# Fitting a minibinder to the strand and helices of a dehydrogenase

A tyrosine stands on one helix of this target, a dehydrogenase from Enterocloster clostridioformis, offering both an aromatic ring to lean on and a hydroxyl for hydrogen bonding. Nearby runs a largely hydrophobic strand. A 93-residue minibinder was modelled against this surface, then altered step by step. All the structures and binding effects described here were computed, and none was measured in a laboratory.

Target sequence: MVDFYKDYVAKMFSIEGRTAIVTGATGALGGAIAVAYAMCGAKVVLTGRNKEKLEVLAGEIRDAGGEALPYAADPSVEEQVKGLVAFAAKQYGGLDILAVSHGYNKPQNILDQSVEDWRC

Starting binder sequence: GSDVAAVAAEILALESSDKDSGAAMFVIRGADSLELARDYAEIVKHFPNVYVVSRRRDFADLSDEEIEEIEDKFREIFPDNNVYFVYLEDDDS

Co-folded model of the target and the binder:
Amino acid sequence: MVDFYKDYVAKMFSIEGRTAIVTGATGALGGAIAVAYAMCGAKVVLTGRNKEKLEVLAGEIRDAGGEALPYAADPSVEEQVKGLVAFAAKQYGGLDILAVSHGYNKPQNILDQSVEDWRC
Amino acid sequence: GSDVAAVAAEILALESSDKDSGAAMFVIRGADSLELARDYAEIVKHFPNVYVVSRRRDFADLSDEEIEEIEDKFREIFPDNNVYFVYLEDDDS
Repeated sequence: MVDFYKDYVAKMFSIEGRTAIVTGATGALGGAIAVAYAMCGAKVVLTGRNKEKLEVLAGEIRDAGGEALPYAADPSVEEQVKGLVAFAAKQYGGLDILAVSHGYNKPQNILDQSVEDWRC
Repeated sequence: GSDVAAVAAEILALESSDKDSGAAMFVIRGADSLELARDYAEIVKHFPNVYVVSRRRDFADLSDEEIEEIEDKFREIFPDNNVYFVYLEDDDS
């Protein structure tokens, strides 16, 4: 019983103290990523469009002993993305991990898209 | 969901032995939109490494050539990064 704990804890502690931004944090996948990172000791900025849901998740993480702060942002708006990075740097001292968990599509849909359609 | 998050944390732990380095990770399920990669492009350029994490079964109906074409598109989005593709096995066949 102690042996599996030691191996699991060793892997978890490798991200302790690191700062992460998790996108899509109000979704099931993004929320699970954010919780996992926070419980491993990461400081997590939760981002998405729904401020109220982000605040609820941040509260749940903090109640569980983790560190998380909400930051509502529209990723298609450059100034808001800059604000998100600045917020993470100010509140948690930097940015080590970016986890993007939103936007599920079939791989076939990627084949139909052109990189040049959105290069700017 | 939580399975992908746990594996992604493990990958970052293995690849981030130097605590001064960071990593960007795109976790896709089925496939992610290239538009999401564009939306976060300014943040991503601050990282040396980018991990594109998928489940193998989400690519099951694509040929190896089609998979390589998708990978090439991600490399084009992240031309200055080390891009790694991780396909999580859940194959019972």

In the starting model, the binder's strand 1 paired with the target's backbone at Asp96, Leu98 and Val100. Binder helix 1 lay against target Leu29 and Tyr37, helix 2 reached Pro75, Val81 and Val85, and helix 3 met Ile110 and Leu111. Each step made one or two swaps in the template, meaning the best design up to that point.

## Strand 1 and helix 1

With A24K, predicted affinity was lower. The binder's Ala24 had rested against target Leu98 in the middle of the paired strands, and the lysine variant could not be placed on the target with confidence. A long, charged side chain probably suits this close, greasy spot poorly.

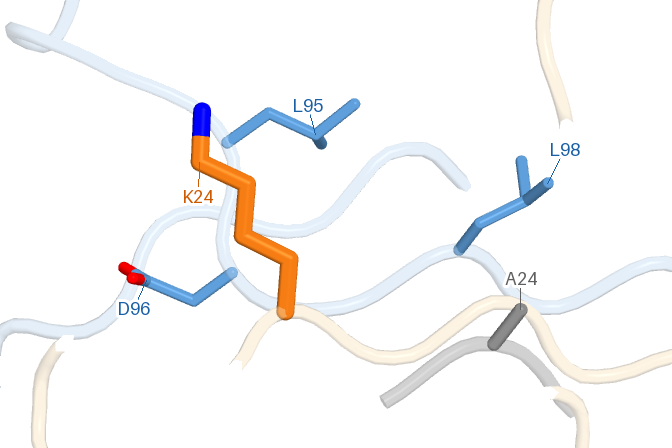
A24K laid onto the earlier pose near target Leu95, Asp96 and Leu98, with the old side chain gray, the new one orange and target residues blue. These views use one predicted model apiece and draw its polar contacts as dashes; the text follows the consensus of the predictions, so the two can differ.

The pair A5V and K19R left predicted affinity about the same. Neither alanine nor valine at binder position 5 held a steady contact. Binder Lys19 had only grazed target Arg18, whereas the new arginine made a backbone hydrogen bond to it. The pose shifted, and binder Tyr40 gained a hydrogen bond to target Pro75 while losing touch with Thr23. Gains and losses may have cancelled, and the template stayed as it was.

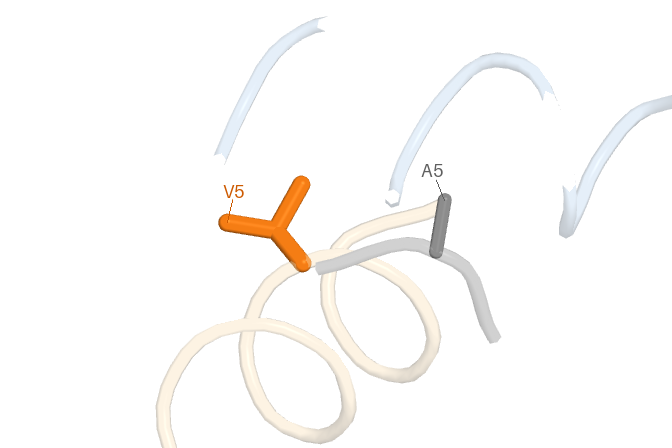
A5V, with the old binder laid onto the new pose and no target residue close enough to draw.

A5K was predicted to diminish binding. Binder Ala5 had no lasting contact to lose, yet the lysine variant had no reliable docking, so the contacts do not explain the result. Since valine had been tolerated, the added length or charge may have been to blame.

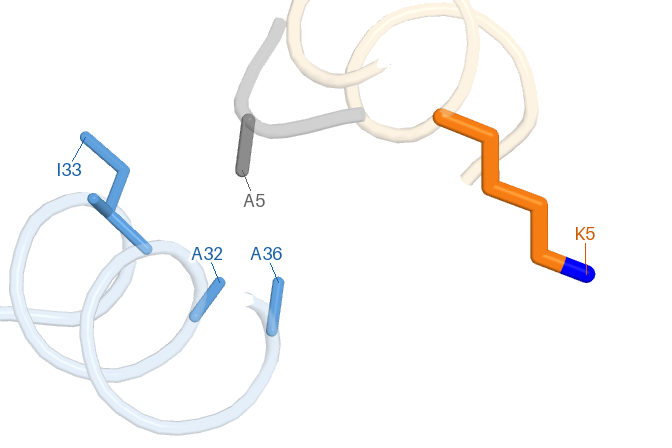
A5K laid onto the earlier pose beside target Ala32, Ile33 and Ala36.

After A13D, predicted affinity fell. The binder's Ala13 had just brushed target Lys11. An aspartate might seem a natural partner for that lysine, but no dependable complex emerged to show a salt bridge. One possible cost is that aspartate favors a helix much less than alanine does.

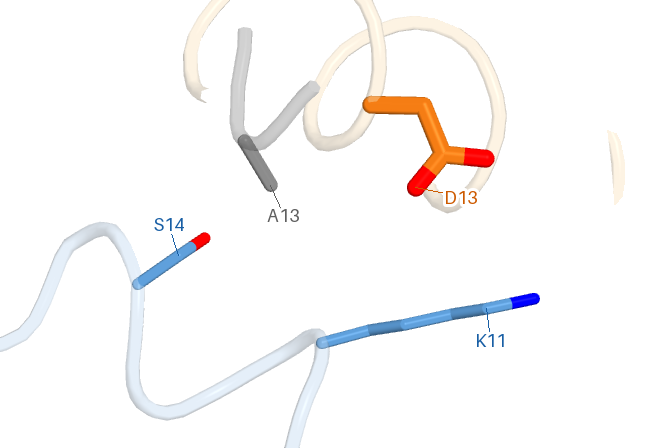
A13D laid onto the earlier pose near target Lys11 and Ser14.

## The hydrophobic patch around Leu98

The design carrying I43S and F59Y was predicted to bind worse. Binder Ile43 had nestled among target Val81, Val85 and Leu98, while binder Phe59 lay on target Pro107. The variant's placement was uncertain. A small, polar serine would leave that hydrophobic cluster poorly filled, though the tyrosine's share in the loss cannot be separated out.

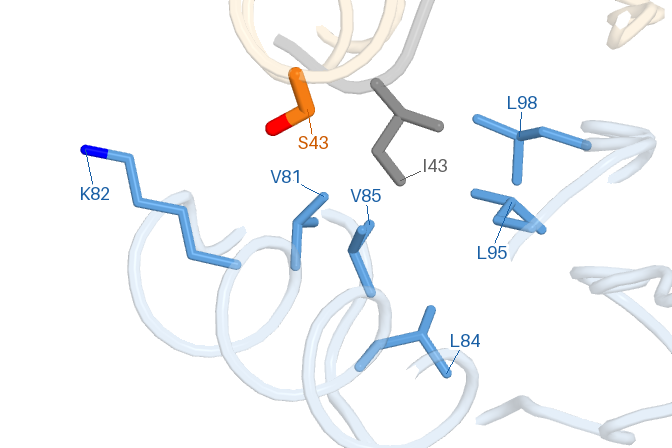
I43S among target Val81, Leu84, Val85, Leu95 and Leu98.

F47A was expected to reduce affinity. The ring of binder Phe47 had covered the target from Leu95 through Leu98, and with alanine there the model settled on no trustworthy arrangement. This swap came alone, which makes a good case that the ring helps anchor the binder beside the paired strands.

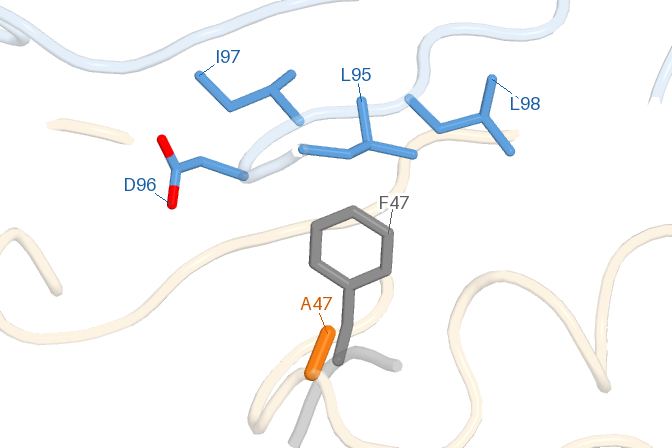
F47A beside target Leu95, Asp96, Ile97 and Leu98.

Predicted affinity dropped with M25Q and E69K together. Binder Met25 had made backbone hydrogen bonds to target Leu98 and Val100, and binder Glu69 had touched target Leu111. No clear binding mode survived. Glutamine can make the same backbone bonds, so its polar side chain may have been unwelcome, but the charge reversal at 69 could also be responsible.

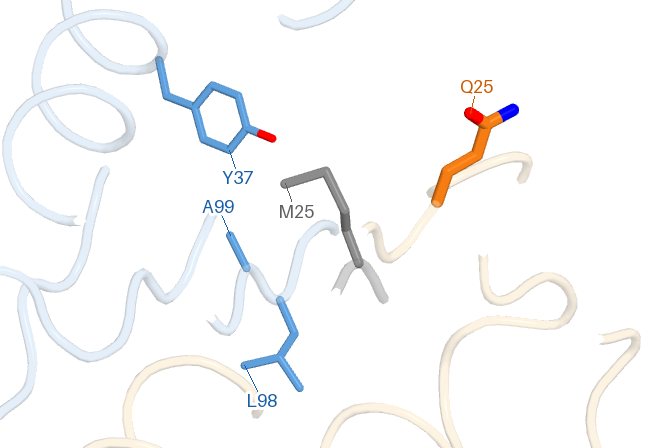
M25Q laid onto the earlier pose near target Tyr37, Leu98 and Ala99.

## Helix 1 along Leu29 and Tyr37

L12W with F74V made no real difference to predicted affinity. Binder Leu12 had leaned on target Tyr37. Tryptophan instead reached Ile15 and Arg18 and hydrogen-bonded to the backbone of Ser14, while binder Ala8 took up contact with Tyr37. At binder position 74, valine gave up a faint touch on target Ile110. There seemed to be room for a larger hydrophobic residue at 12, but neither swap was kept.

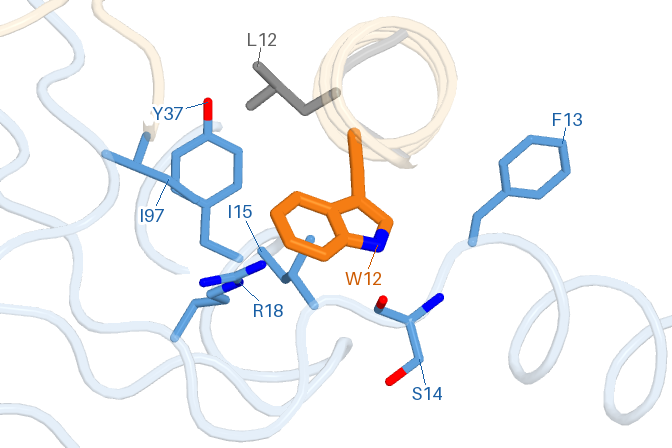
L12W with target Ser14, Ile15, Arg18 and Tyr37.

Combining L12K and E76D gave a lower predicted affinity. The swaps replaced binder Leu12, on target Tyr37, and shortened binder Glu76, on target Val115. The resulting complex was too uncertain to read. A charge in leucine's nonpolar surroundings is a plausible cause, although the aspartate may have contributed.

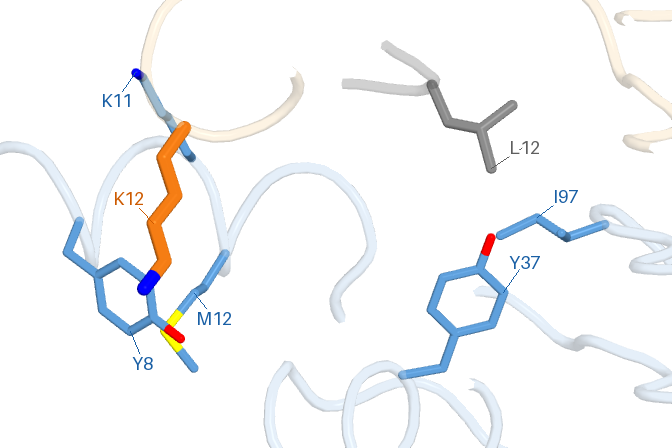
L12K laid onto the earlier pose near target Tyr8, Lys11, Met12 and Tyr37.

V4D was predicted to boost binding. Binder Val4 had touched target Leu29, and aspartate lay against both Ala28 and Leu29. Farther along the helix, binder Leu12 and Ala13 met target Phe13, and binder Glu15 gained a backbone hydrogen bond to target Arg18. Aspartate often stabilizes the first turn of a helix, so it may have helped seat helix 1 as a whole. This design became the template.

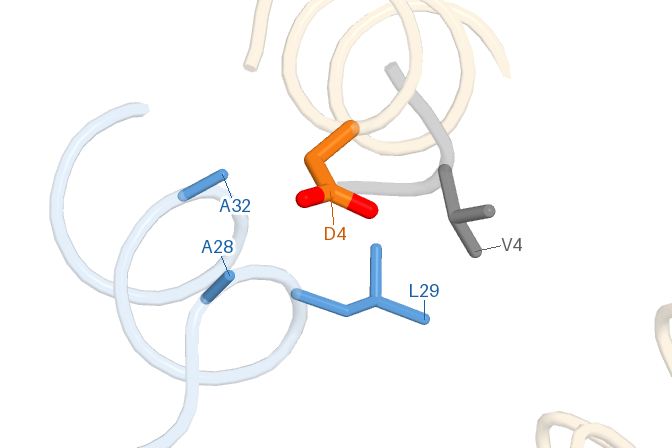
V4D, with the old binder laid onto the new pose, beside target Ala28, Leu29 and Ala32.

Predicted affinity held level with A13F. The binder's alanine had touched target Phe13, but the larger ring found no stable partner, and binder Leu12 lost its own contact with Phe13. That contact apparently mattered little, and the swap was dropped.

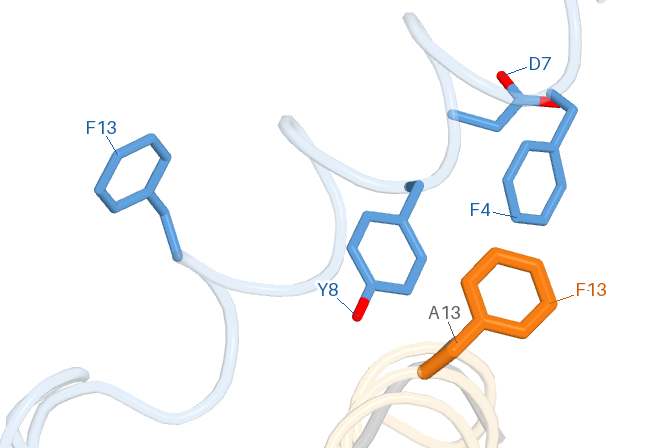
A13F near target Phe4, Asp7, Tyr8 and Phe13.

## The paired strands and helix 2

With A24E and Y40E, predicted affinity fell sharply. Binder Tyr40 had spanned target Thr23, Pro75 and Val100, whereas glutamate held only Pro75. Binder position 24 traded a light touch on target Leu98 for contact with Asp96, and neighboring Ala23 lost its backbone bonds to both. Losing an aromatic ring and placing an acid by an aspartate could each have hurt.

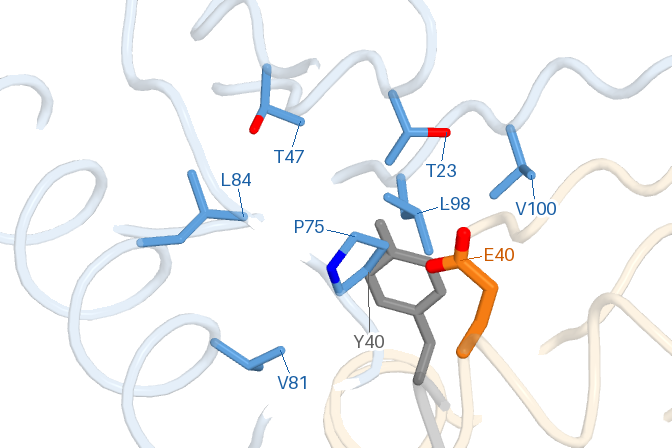
Y40E among target Thr23, Pro75, Val81, Leu98 and Val100.

A13S plus A23G was predicted to bind about as well as the template, which was retained. Serine at binder position 13 let go of target Phe13. Glycine at 23 kept the backbone bond to target Leu98 but lost the one to Asp96, and the pose moved. This end of the pairing seemed able to tolerate some fraying.

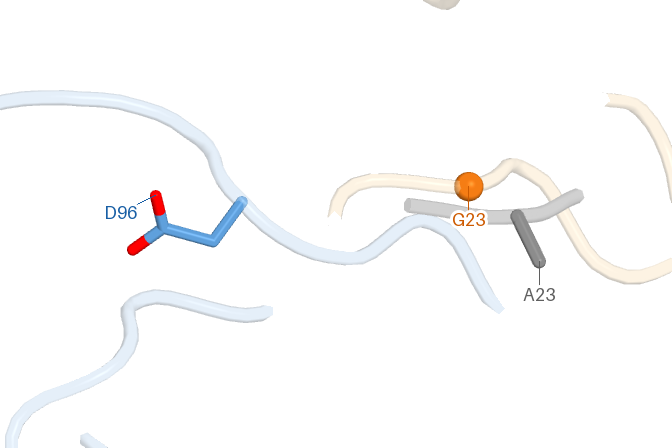
A23G next to target Asp96.

Predicted affinity rose with M25V and L36E. Binder Val25 preserved the backbone bonds to target Leu98 and Val100, giving up methionine's contact with Ala99. Binder Glu36 stayed against target Val100 and turned leucine's simple contact with His102 into a hydrogen bond. Binder Glu15 also gained a hydrogen bond to target Tyr37. Valine's preference for strands and the new polar pairing are both plausible reasons, and neither was tested alone. Both swaps entered the template.

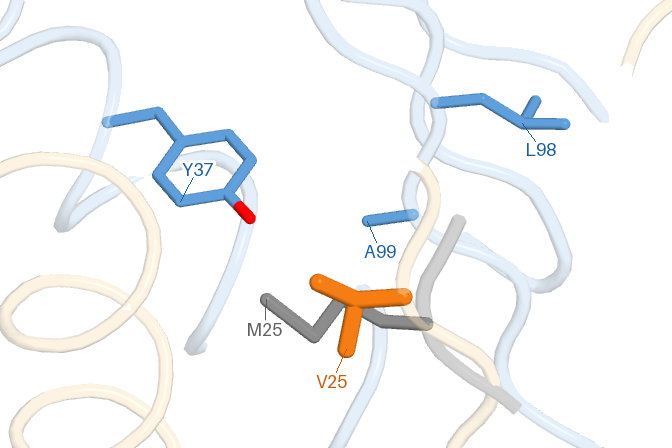
M25V near target Tyr37, Leu98 and Ala99.

## Around Tyr37 and Pro75

The swaps L12S and V44S were expected to reduce affinity greatly. In the template, binder Leu12 sat among target Ile15, Tyr37 and Cys40, and serine reached only Tyr37. Binder position 44 lost a marginal contact with target Leu98, the pose shifted, and binder Ile11 left Tyr37. The loss fits a need for hydrophobic bulk at 12, though Ser44 may also have unsettled the binder's own fold.

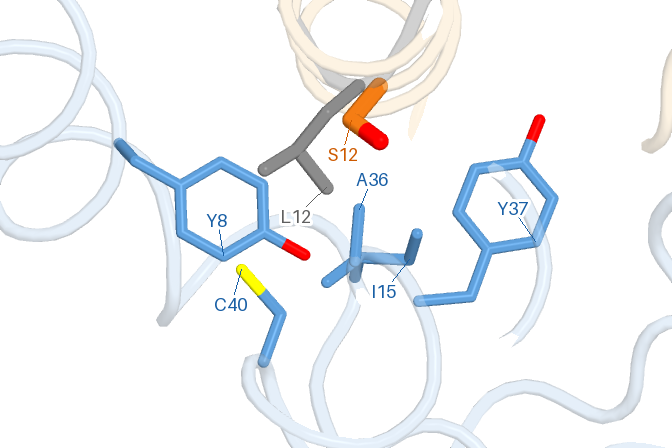
L12S with target Ile15, Ala36, Tyr37 and Cys40.

A24D with D39E lowered predicted affinity. Binder Glu39 touched target Pro75 and Ser76 just as aspartate had. At binder position 24, alanine's contact with target Leu98 gave way to backbone bonds with Asp96 and Leu98 in a shifted pose. Binder Glu15 exchanged target Tyr37 for a salt bridge with Arg18. Every charged residue tried at 24 had accompanied a loss, suggesting that charge disturbs the pairing there.

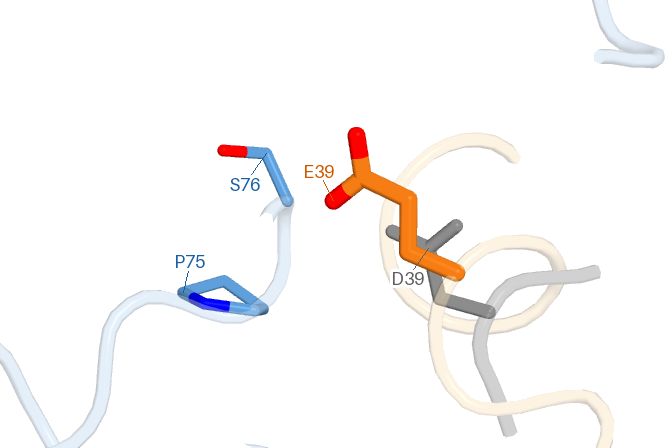
D39E beside target Pro75 and Ser76.

The I11S variant was predicted to bind worse. Binder Ile11 had pressed against target Ile33 and Tyr37, while serine scarcely reached either. The pose shifted, and binder Glu15 lost its hydrogen bond to Tyr37. Nonpolar contact was apparently surrendered with nothing to replace it.

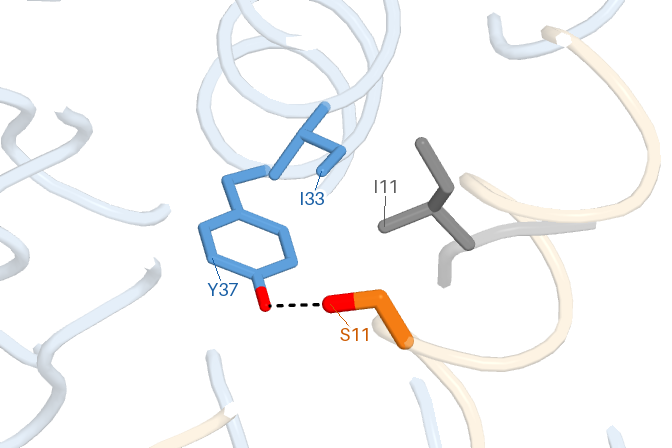
I11S facing target Ile33 and Tyr37.

When I11S was combined with E15A, predicted affinity was higher. Binder Ser11 again lacked isoleucine's hold on target Ile33, but now sat against Tyr37 and hydrogen-bonded to it through both side chain and backbone. Binder Ala15 gave up glutamate's contacts with Tyr37, stayed on target Ile97 and made a backbone bond to Arg18. Removing the glutamate may have freed the tyrosine for serine. E15A thus reversed the outcome of I11S, although it was never tried by itself. Both swaps were kept.

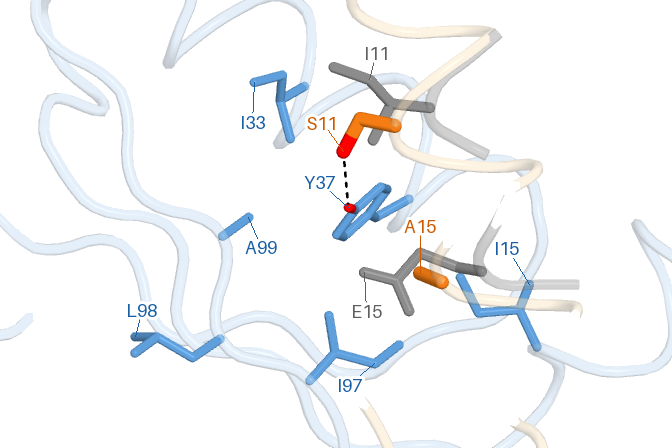
E15A and I11S with target Ile15, Ile33, Tyr37 and Ile97.

## The whole interface

The best design overall carried V4D, I11S, E15A, M25V and L36E. Its modelled interface was confident, and it was predicted to bind far better than the starting design.

Final binder sequence: GSDDAAVAAESLALASSDKDSGAAVFVIRGADSLEEARDYAEIVKHFPNVYVVSRRRDFADLSDEEIEEIEDKFREIFPDNNVYFVYLEDDDS

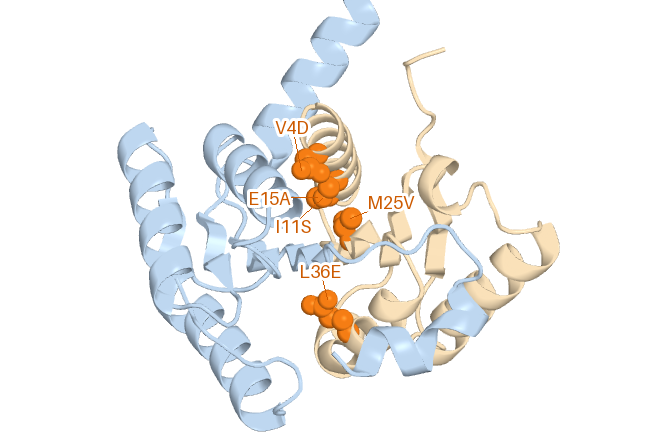
The final complex, with the target pale blue, the binder pale orange and the side chains that differ from the start shown as orange spheres.

The predictions favor a binder that pairs its strand with target Asp96, Leu98 and Val100, using a small alanine at position 24 and a hydrophobic residue such as valine at 25. Around that pairing they favor large, mostly nonpolar side chains: binder Phe47 over target Leu95 and Leu98, Ile43 against Val81 and Val85, and Tyr40 between Thr23, Pro75 and Val100. Only Phe47 was probed alone. Glutamate suited binder position 36, although its hydrogen bond to target His102 did not persist in the final model.

On helix 1, the models prefer aspartate at position 4, a bulky hydrophobic residue at 12, and serine at 11 facing target Tyr37, provided that alanine accompanies it at 15. They argue against charge at binder positions 12 and 24, lysine at 5, aspartate at 13, and shrinking the side chains that cover the target's Leu98 patch.